Reading a designed interface one mutation at a time

The target was a peptidase M14 domain-containing protein from Oxalobacteraceae, possibly one domain of a longer chain: MFAVAGLLVMPPAGSLFAAPTPSAPAPAKPKPVTDWCTPLVERLPKVSLTDCKNSKLSPTGANSLNGFPVLFRDIKADAKHPQAIRVLLLGGIHGDEQTASSIVFKWMDTMQKSPLEFNWRIAPIVNPDGLLAPKPRRVNARGIDLNRNFPTPNWQKEAPSYWARVTRSDPRRYPGKAPISEPESRWVYETIEKYKPDVIISVHAPFGVLDFDGPTTPPDRFGRLIYNRVGVYPGSLGNYSGLHKDIPVVTIELPNATQMPPDAEVQRIWQDMQTWIRQNVATPLKTARNP
The binder was an 81-residue minibinder, and its starting sequence was: MSKSDDKIFRKIMKLLRELRKTKDLKKAKKLAKEIAKEPLKLKRLKKYNIKHFPEKVREISKNAKTKEEYIKEGKEIVELL

Folding the sequences together gives this model.
């Protein structure tokens, strides 16, 4: 940390002891993280260091507030599917829902073992600061629930009102002062705009259900998870993408935030998800694009 | 999260599904009351600001008289978890 001389005579540019006031032009840049797998696997049930390294994640270019990279991977469909749809798969929007990230790593391992029918963009840990906090936290480092921060209509009035009136200002559900104010939510928003997914799969815990927002037929069941719509609120991804951008959003709520489902259930959820995407997203879009 | 909290979450979601299915308003009211009571058993809720949760539950329940309102009440209670 501190060079011995630096403690007394070598303040950094913008010195932390005379630290930039709120009026300073920029905070000190965080140190690049290059070994992200080591800290992540300490927090992720059933994800080994080898599993993480084999997932071949890359930095998005976005960093969390604490300087940890938001990580992703693109995996293309097999060449025999030249016009395959695009799936955006997200885990870990809430950092205390650790299995929601772990299961994405398990599915990435599955993806690598066989040719794929769809194109995938995958971000298993949207909120790394929440995951890596001394005790994993729902909110990001600024105390913002990222799933309240997406730019739904009239967000500036609706999100603070809902937070105050419905949640009674629960700090675990704080939406922030503006939509897409956080680097993590901004990256998800920008990915939706640039990657243009045909469907979004968002993994959470621990309600043990499927939720759905959007224009197509909702899934009935993935594995043991049965459709049980939870609700729509200002700033949620499902509200923004599903109801206002007409991109189907399936929310998978795993039944336990810290204990993985059995391997057979992990596989069954994957299989049922593939079937649902094929029947309800890919086939209809392929027909519409090739009348 | 504890195993007992997981069980309580699953019970709440089962009750919400039953509430959506029922056509009997008396049963819907009973299910909504059960949904409102189960979160008070959660160890997780005590951790996150329990002094306001009973007040929130009373305010949510105050005006529900129809099945649709009981469903909305149940969803808003789940939102607080």
């Amino acid at each position: 940390m501190f060079a011995v001389a630096g403690l007394l005579v070598m303040p950094p540019a913008g010195s932390l002891f005379a630290a930039p006031t709120p009026s300073a032009p920029a905070p000190a840049k965080p140190k690049p993280v290059t070994d992200w797998c080591t800290p992540l696997v300490e927090r992720l049930p059933k994800v080994s260091l080898t599993d993480c390294k084999n997932s071949k994640l890359s930095p998005t270019g976005a960093n969390s507030l604490n300087g940890f990279p938001v990580l992703f991977r693109d995996i293309k469909a097999d060449a025999k599917h030249p016009q395959a749809i695009r799936v955006l798969l997200l885990g870990g929007i809430h950092g205390d829902e650790q299995t929601a990230s772990s299961i994405v790593f398990k599915w990435m391992d599955t993806m690598q073992k066989s040719p794929l029918e769809f194109n995938w963009r995958i971000a298993p840990i949207v909120n790394p600061d929440g995951l890596l906090a001394p005790k994993p936290r729902r909110v990001n480092a600024r105390g913002i629930d990222l799933n309240r921060n997406f730019p739904t209509p009239n967000w500036q009035k609706e999100a603070p009102s809902y937070w105050a009136r419905v949640t009674r200002s629960d700090p675990r559900r704080y939406p922030g002062k503006a939509p897409i104010s956080e680097p993590e939510s901004r990256w998800v928003y920008e990915t939706i705009e640039k990657y243009k997914p045909d469907v979004i799969i968002s993994v959470h815990a621990p309600f043990g259900v499927l939720d759905f927002d959007g224009p197509t037929t909702p899934p009935d069941r993935f594995g043991r998870l049965i459709y049980n719509r939870v609700g729509v609120y200002p700033g949620s991804l499902g509200n923004y993408s599903g109801l206002h951008k007409d991109i189907p959003v399936v929310t998978i709520e795993l039944p336990n935030a810290t204990q993985m489902p059995p391997d057979a259930e992990v596989q069954r959820i994957w299989q049922d998800m593939q079937t649902w995407i094929r029947q309800n997203v890919a086939t209809p879009l392929k027909t519409a694009r090739n009348p | 999260m504890s195993k007992s909290d997981d069980k309580i979450f699953r019970k709440i979601m089962k009750l919400l599904r039953e509430l959506r299915k029922t056509k009997d308003l008396k049963k819907a009211k009973k299910l909504a009351k059960e949904i409102a009571k189960e979160p008070l058993k959660l160890k997780r809720l005590k951790k996150y600001n329990i002094k306001h949760f009973p007040e929130k539950v009373r305010e949510i329940s105050k005006n529900a008289k129809t099945k649709e309102e009981y469903i909305k009440e149940g969803k808003e209670i789940v939102e607080l978890l």

The M14 family is best known for its zinc-dependent carboxypeptidases. The binder's site on this member was made mostly of loops, with Tyr162, Val166 and Thr167 on helices and Val209 on a strand. Two kinds of surface lay side by side. One was greasy, formed by the target's Pro206, Phe207, Val209 and Val230. The other was polar and rich in positive charge, with Arg148, Arg168, Arg173 and Arg229 as well as Asn228 and Asn256.

The starting binder met this surface with helix 1, helix 3, helix 4 and its C-terminal tail. From helix 1, Phe9 and Met13 covered greasy target residues, while Asp6 and Arg20 made hydrogen bonds. From helix 3, Glu55 and Glu59 formed salt bridges with the target's Arg168. From helix 4, Glu79 paired with Arg148 and Arg173, and Val78 lay against Phe207. Structures and binding effects alike were computed by models, so experiments could show something different. Each mutant below was compared with the baseline, meaning the best design so far.

The first mutant carried two mutations, Arg44Gly and Leu81Tyr. The binder's Arg44, in a loop, only grazed the target's Pro206. Leu81, in the C-terminal tail, lay against Phe207 and made a hydrogen bond from its backbone to Arg173. The predicted classification was affinity-reducing, so the baseline stayed as it was. The model was not sure how this mutant sat on the target, so its new contacts could not be read. Tyrosine is bulkier and more polar than leucine, which may have suited the greasy spot less well, but the two mutations were never separated.

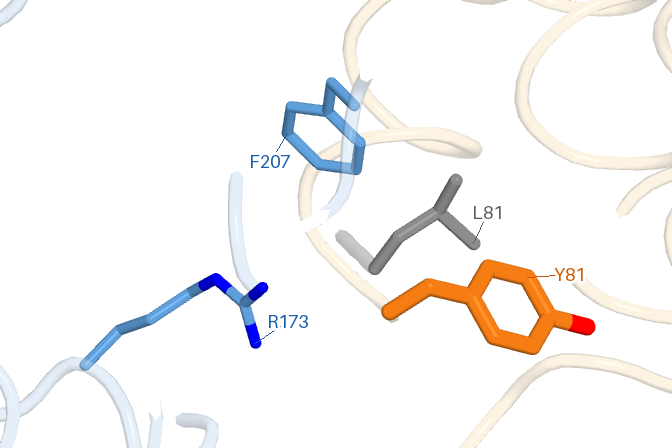
Close-up of Leu81Tyr with the target's Arg173 and Phe207; the old side chain is gray, the new one orange and the target's residues blue. Here and below, any dashes link polar atoms that lie close in one sampled model; a bond that most other predictions lack is treated as absent in the text.

The next mutant was His52Val, on helix 3. In the baseline, His52 had no lasting contact with the target. In the His52Val variant, recognition of the target was predicted to be poorer, and the mutation was dropped. No dependable interface was predicted for the valine version. Since the histidine had not been touching anything steadily, the contacts gave no explanation for the loss.

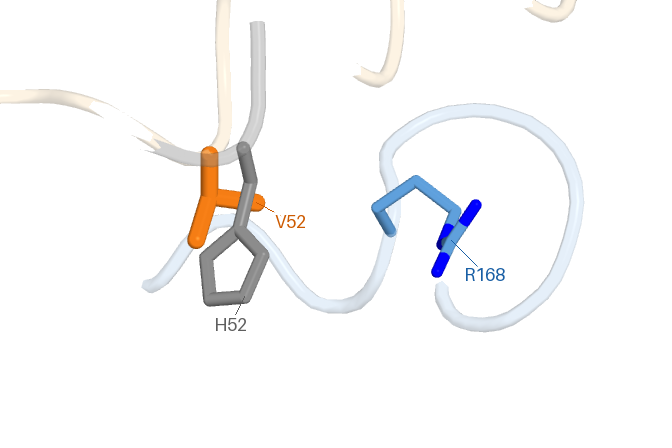
Close-up of His52Val, with the variant laid onto the earlier design's pose, and the target's Arg168.

Then came Arg10Lys, on helix 1. Arg10 made only a marginal contact with the target's Pro255. In the Arg10Lys variant, the binder's hold on the target was predicted to be weaker, so the arginine was kept. The placement of the lysine was uncertain. Both side chains are positively charged, so charge alone could not account for the result, and the slight contact with Pro255 did not explain it either.

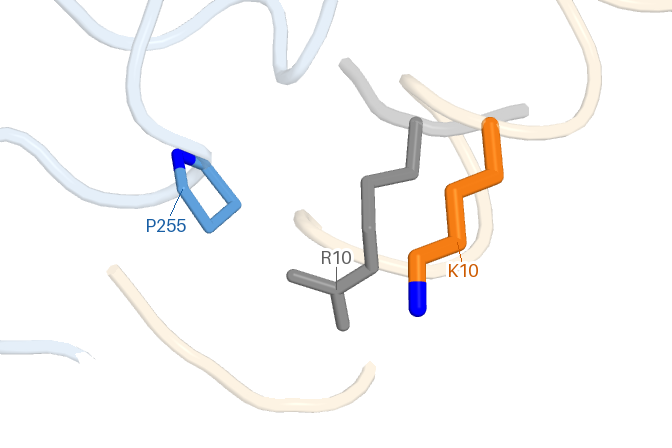
Close-up of Arg10Lys with the target's Pro255.

The same exchange was made further along helix 1, as Arg20Lys. Arg20 was much busier than Arg10: its side chain made hydrogen bonds to the target's Asn228 and to the backbone of Arg229, and it also lay against Arg229. This mutant's predicted classification was affinity-reducing, and Arg20 remained in the baseline. Again the model offered no reliable view of the new contacts. A likely reason is that lysine keeps the positive charge but has fewer groups able to hydrogen-bond than arginine.

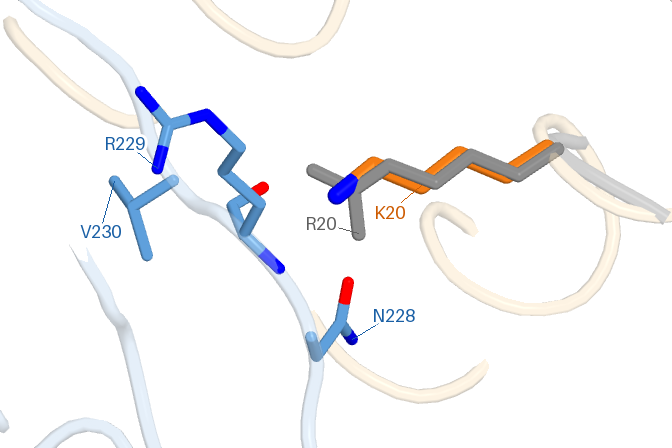
Close-up of Arg20Lys, with the variant laid onto the earlier design's pose, and the target's Asn228, Arg229 and Val230.

Val78Ile tested a small change in size on helix 4. Val78 rested against the target's Phe207. In the Val78Ile variant, recognition of the target was predicted to be better, and this mutant became the new baseline. Ile78 kept the contact with Phe207, added one with Val230, and made a hydrogen bond from its backbone to Arg173. Isoleucine is slightly larger than valine and just as greasy, so it probably covered more of this hydrophobic patch.

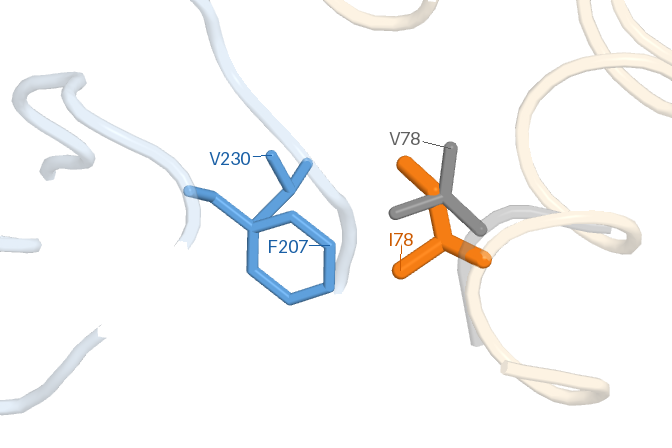
Close-up of Val78Ile with the target's Phe207 and Val230.

The following mutant paired Arg20Trp with Leu80Ala. Arg20 still had its hydrogen bonds to Asn228 and the backbone of Arg229. Leu80, on helix 4, sat against the target's Thr167. In the Arg20Trp and Leu80Ala variant, the binder's hold on the target was predicted to be much weaker, and neither mutation was carried forward. The predicted complex was too uncertain to show what replaced the old contacts. Tryptophan has no positive charge and alanine has little greasy surface, so either change could have hurt; the pair did not show which mattered more.

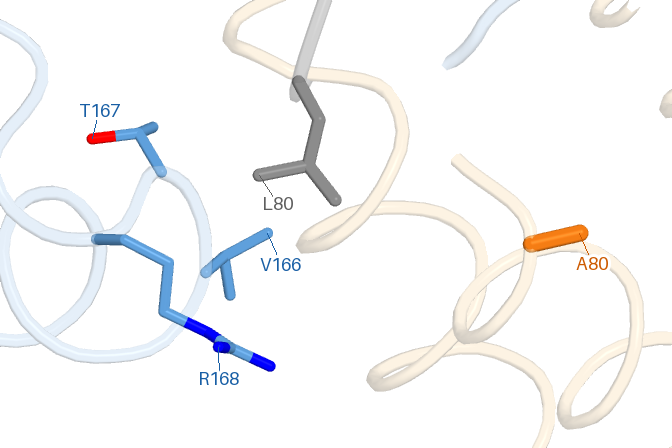
Close-up of Leu80Ala, with the variant laid onto the earlier design's pose, and the target's Val166, Thr167 and Arg168.

Glu76His was next, on helix 4. The binder's Glu76 lay against the target's Val166. The predicted classification was strongly affinity-reducing, and Glu76 was retained. No trustworthy contacts were predicted for the histidine. The mutation removed a negative charge from a part of the interface facing an arginine-rich surface, which may be why it did badly, although Glu76 had no salt bridge in the model.

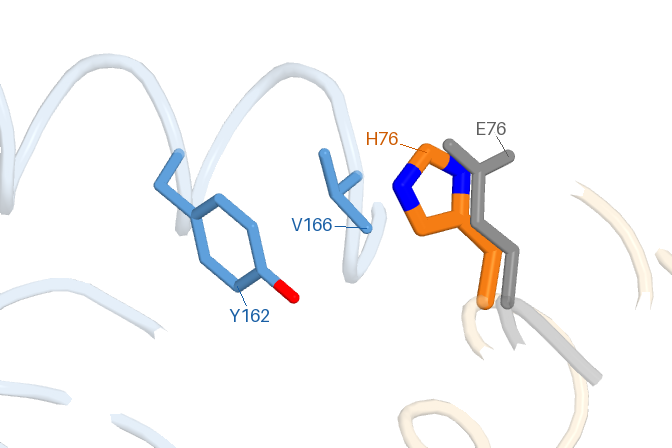
Close-up of Glu76His with the target's Tyr162 and Val166.

The same position was then changed to arginine, Glu76Arg, with the same starting contact to Val166. In the Glu76Arg variant, recognition of the target was predicted to be much poorer, and the baseline again stood. The position of the new arginine could not be trusted. The charge argument applied here too, and more directly: the mutation put a positive charge where there had been a negative one, near a target surface that was already positive.

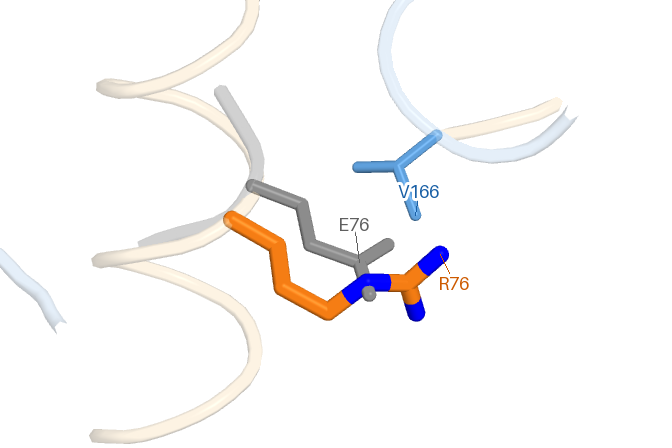
Close-up of Glu76Arg with the target's Val166.

Glu79Ser changed one of the most connected residues in the binder. Glu79, on helix 4, formed salt bridges with the target's Arg148 and Arg173, touched Tyr162 and Val166, and made a hydrogen bond from its backbone to Arg173. In the Glu79Ser variant, the binder's hold on the target was predicted to be much weaker, so Glu79 stayed. The model settled on no clear interface for the mutant. Serine is short and uncharged, so it could not have formed either salt bridge, which is the likely reason.

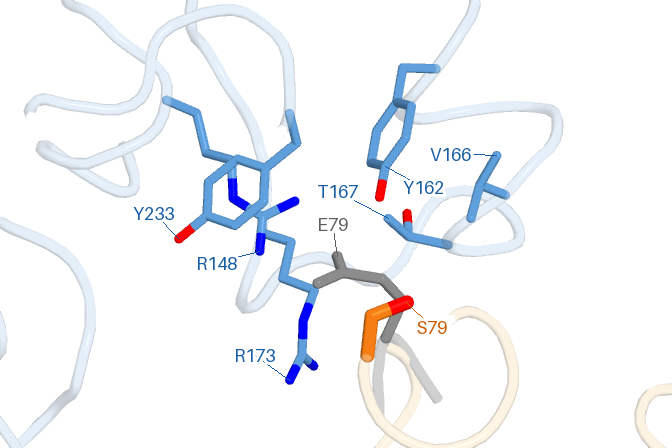
Close-up of Glu79Ser, with the variant laid onto the earlier design's pose, and the target's Arg148, Tyr162, Val166, Thr167, Arg173 and Tyr233.

Lys75Arg exchanged one positive residue for another on helix 4. Lys75 had only a light contact with the target's Val230 and Gly231. This mutant's predicted classification was affinity-enhancing, and it became the new baseline. The contacts did not explain why. Arg75 came near the target's Arg229, a pairing of like charges that would normally be unfavorable. Elsewhere, Glu79 gained a hydrogen bond to Tyr162 but lost its salt bridge with Arg173.

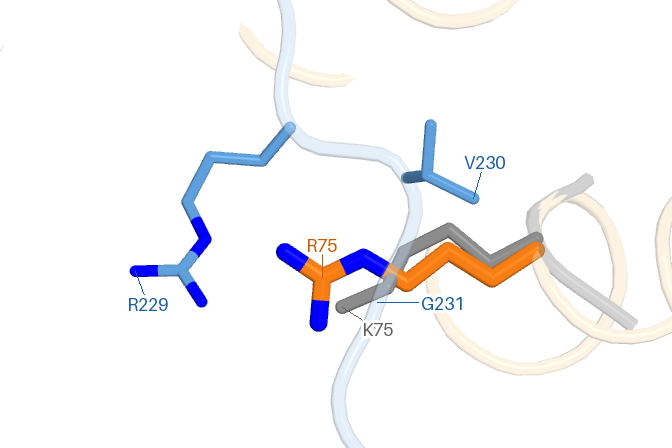
Close-up of Lys75Arg with the target's Arg229, Val230 and Gly231.

The next mutant joined Asp6Ser and Phe9Leu, both on helix 1. Asp6 made a hydrogen bond to the target's Asn256, and Phe9 lay against Pro206 and Phe207. In the Asp6Ser and Phe9Leu variant, recognition of the target was predicted to be better, and both mutations entered the baseline. Ser6 used its side chain to hydrogen-bond to the backbone of Pro255, while Leu9 kept both of the old contacts. The backbone of the binder's Met1 also gained a hydrogen bond to Asn256, though Leu80 lost its contact with Arg168. The new bonds near the start of the chain may have helped, but the gain belonged to the pair and could not be assigned to either mutation.

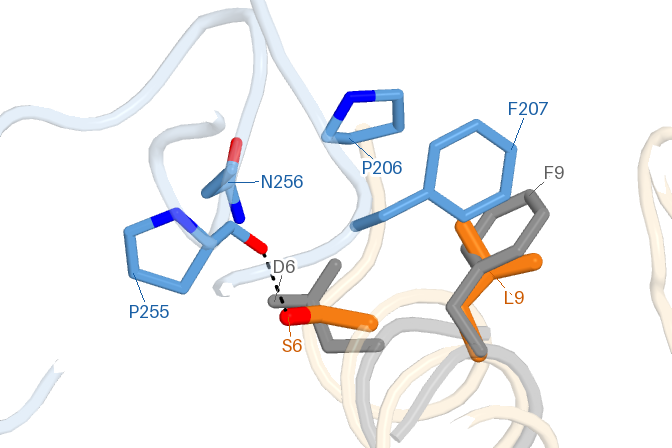
Close-up of Phe9Leu and Asp6Ser with the target's Pro206, Phe207, Pro255 and Asn256.

Ser6Gln and Glu79Asp were then made together. Ser6 held its hydrogen bond to the backbone of Pro255; Glu79 had a salt bridge with Arg148, a hydrogen bond to Tyr162, and contacts with Tyr162 and Val166. In the Ser6Gln and Glu79Asp variant, the binder's hold on the target was predicted to be weaker, and the baseline was unchanged. Asp79 actually showed salt bridges with both Arg148 and Arg173, and kept the hydrogen bond to Tyr162. Gln6, however, only brushed Pro255 and Asn256, and Met1 lost its backbone hydrogen bonds to Asn256 and Thr258. Those losses near the start of the chain may have outweighed the gains, but the pair was not separated.

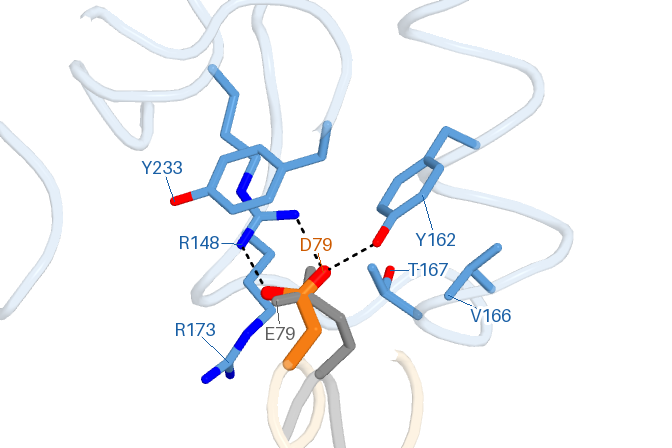
Close-up of Glu79Asp with the target's Arg148, Tyr162, Val166, Thr167, Arg173 and Tyr233.

Leu9Met returned to position 9 alone. Leu9 lay against the target's Pro206 and Phe207. The predicted classification was strongly affinity-reducing, and leucine was kept. Met9 still touched Phe207 but no longer Pro206, and the binder's Ile78 lost its contact with Val230. Less greasy contact may be part of the reason, though these losses looked small beside the size of the predicted drop.

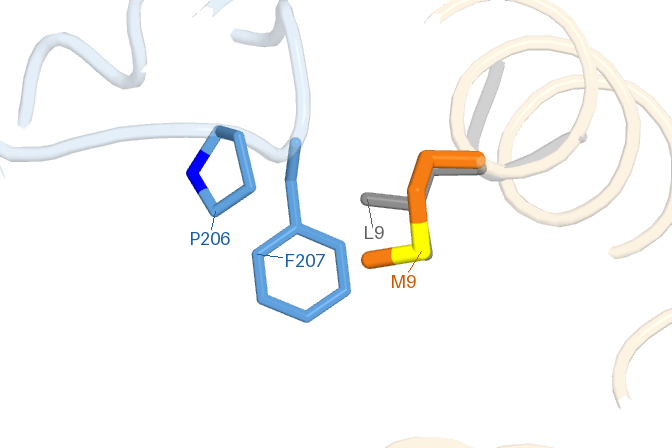
Close-up of Leu9Met with the target's Pro206 and Phe207.

The last mutant was Lys56His, on helix 3. Lys56 sat close to the target's Arg168, like charge near like charge. In the Lys56His variant, recognition of the target was predicted to be much poorer, and Lys56 stayed. Yet His56 made a hydrogen bond to Arg168 and lay against it, and Glu59 gained a salt bridge with the same residue. Against that, Met1 lost its backbone hydrogen bond to Asn256, Ile78 its contact with Val230, and Glu79 its contact with Val166. These mixed changes did not clearly explain so large a drop.

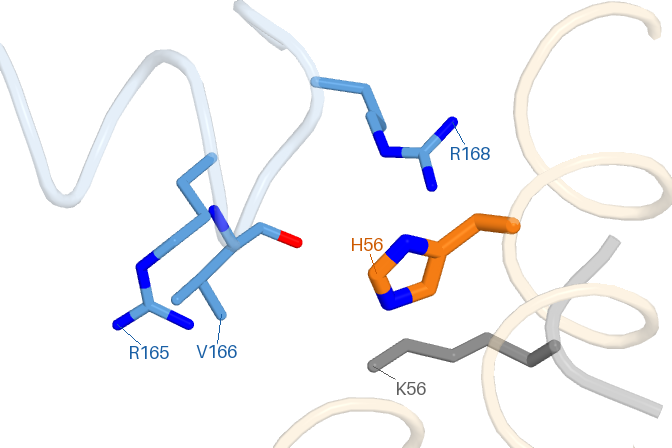
Close-up of Lys56His, with the old binder laid onto the new pose, and the target's Arg165, Val166 and Arg168.

The overall best design was therefore the baseline from the Asp6Ser and Phe9Leu mutant, which also carried Val78Ile and Lys75Arg. It was predicted to bind far better than the starting design: MSKSDSKILRKIMKLLRELRKTKDLKKAKKLAKEIAKEPLKLKRLKKYNIKHFPEKVREISKNAKTKEEYIKEGREIIELL

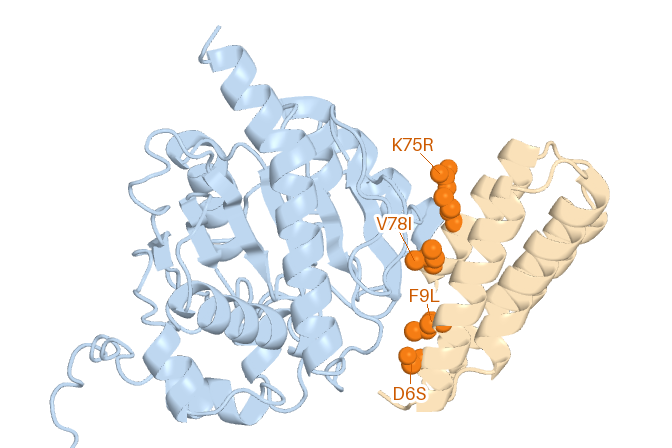
The whole final complex, with the target pale blue, the binder pale orange, and the side chains that differ from the start shown as orange spheres.

For this target, the predictions favored a binder that matched both surfaces. Against the arginines, they favored negative charge on helix 4. Glutamate at 79 was clearly preferred to serine, while aspartate there was tested only alongside another mutation. Glutamate at 76 was strongly preferred to histidine or arginine. Against the greasy patch around Phe207, they favored compact hydrophobic side chains: isoleucine over valine at 78, and leucine over methionine at 9. Whether leucine also beat phenylalanine at 9 was left open, because that change came with Asp6Ser. The small serine at 6 likewise looked suitable but was never tested alone.

At position 20, arginine was preferred to lysine, in keeping with its hydrogen bonds to Asn228 and the backbone of Arg229. The predictions also favored arginine at 10 and 75, histidine at 52 and lysine at 56, but the contacts gave no clear reason, so these are better taken as observations than as rules. Leu80 and Leu81 touched the target, yet they were changed only in pairs, and their own contributions remain uncertain. The main things to avoid were removing negative charge at 76 or 79, giving up the arginine at 20, and assuming that a new contact means better binding: the histidine at 56 gained contacts and was still predicted to do much worse.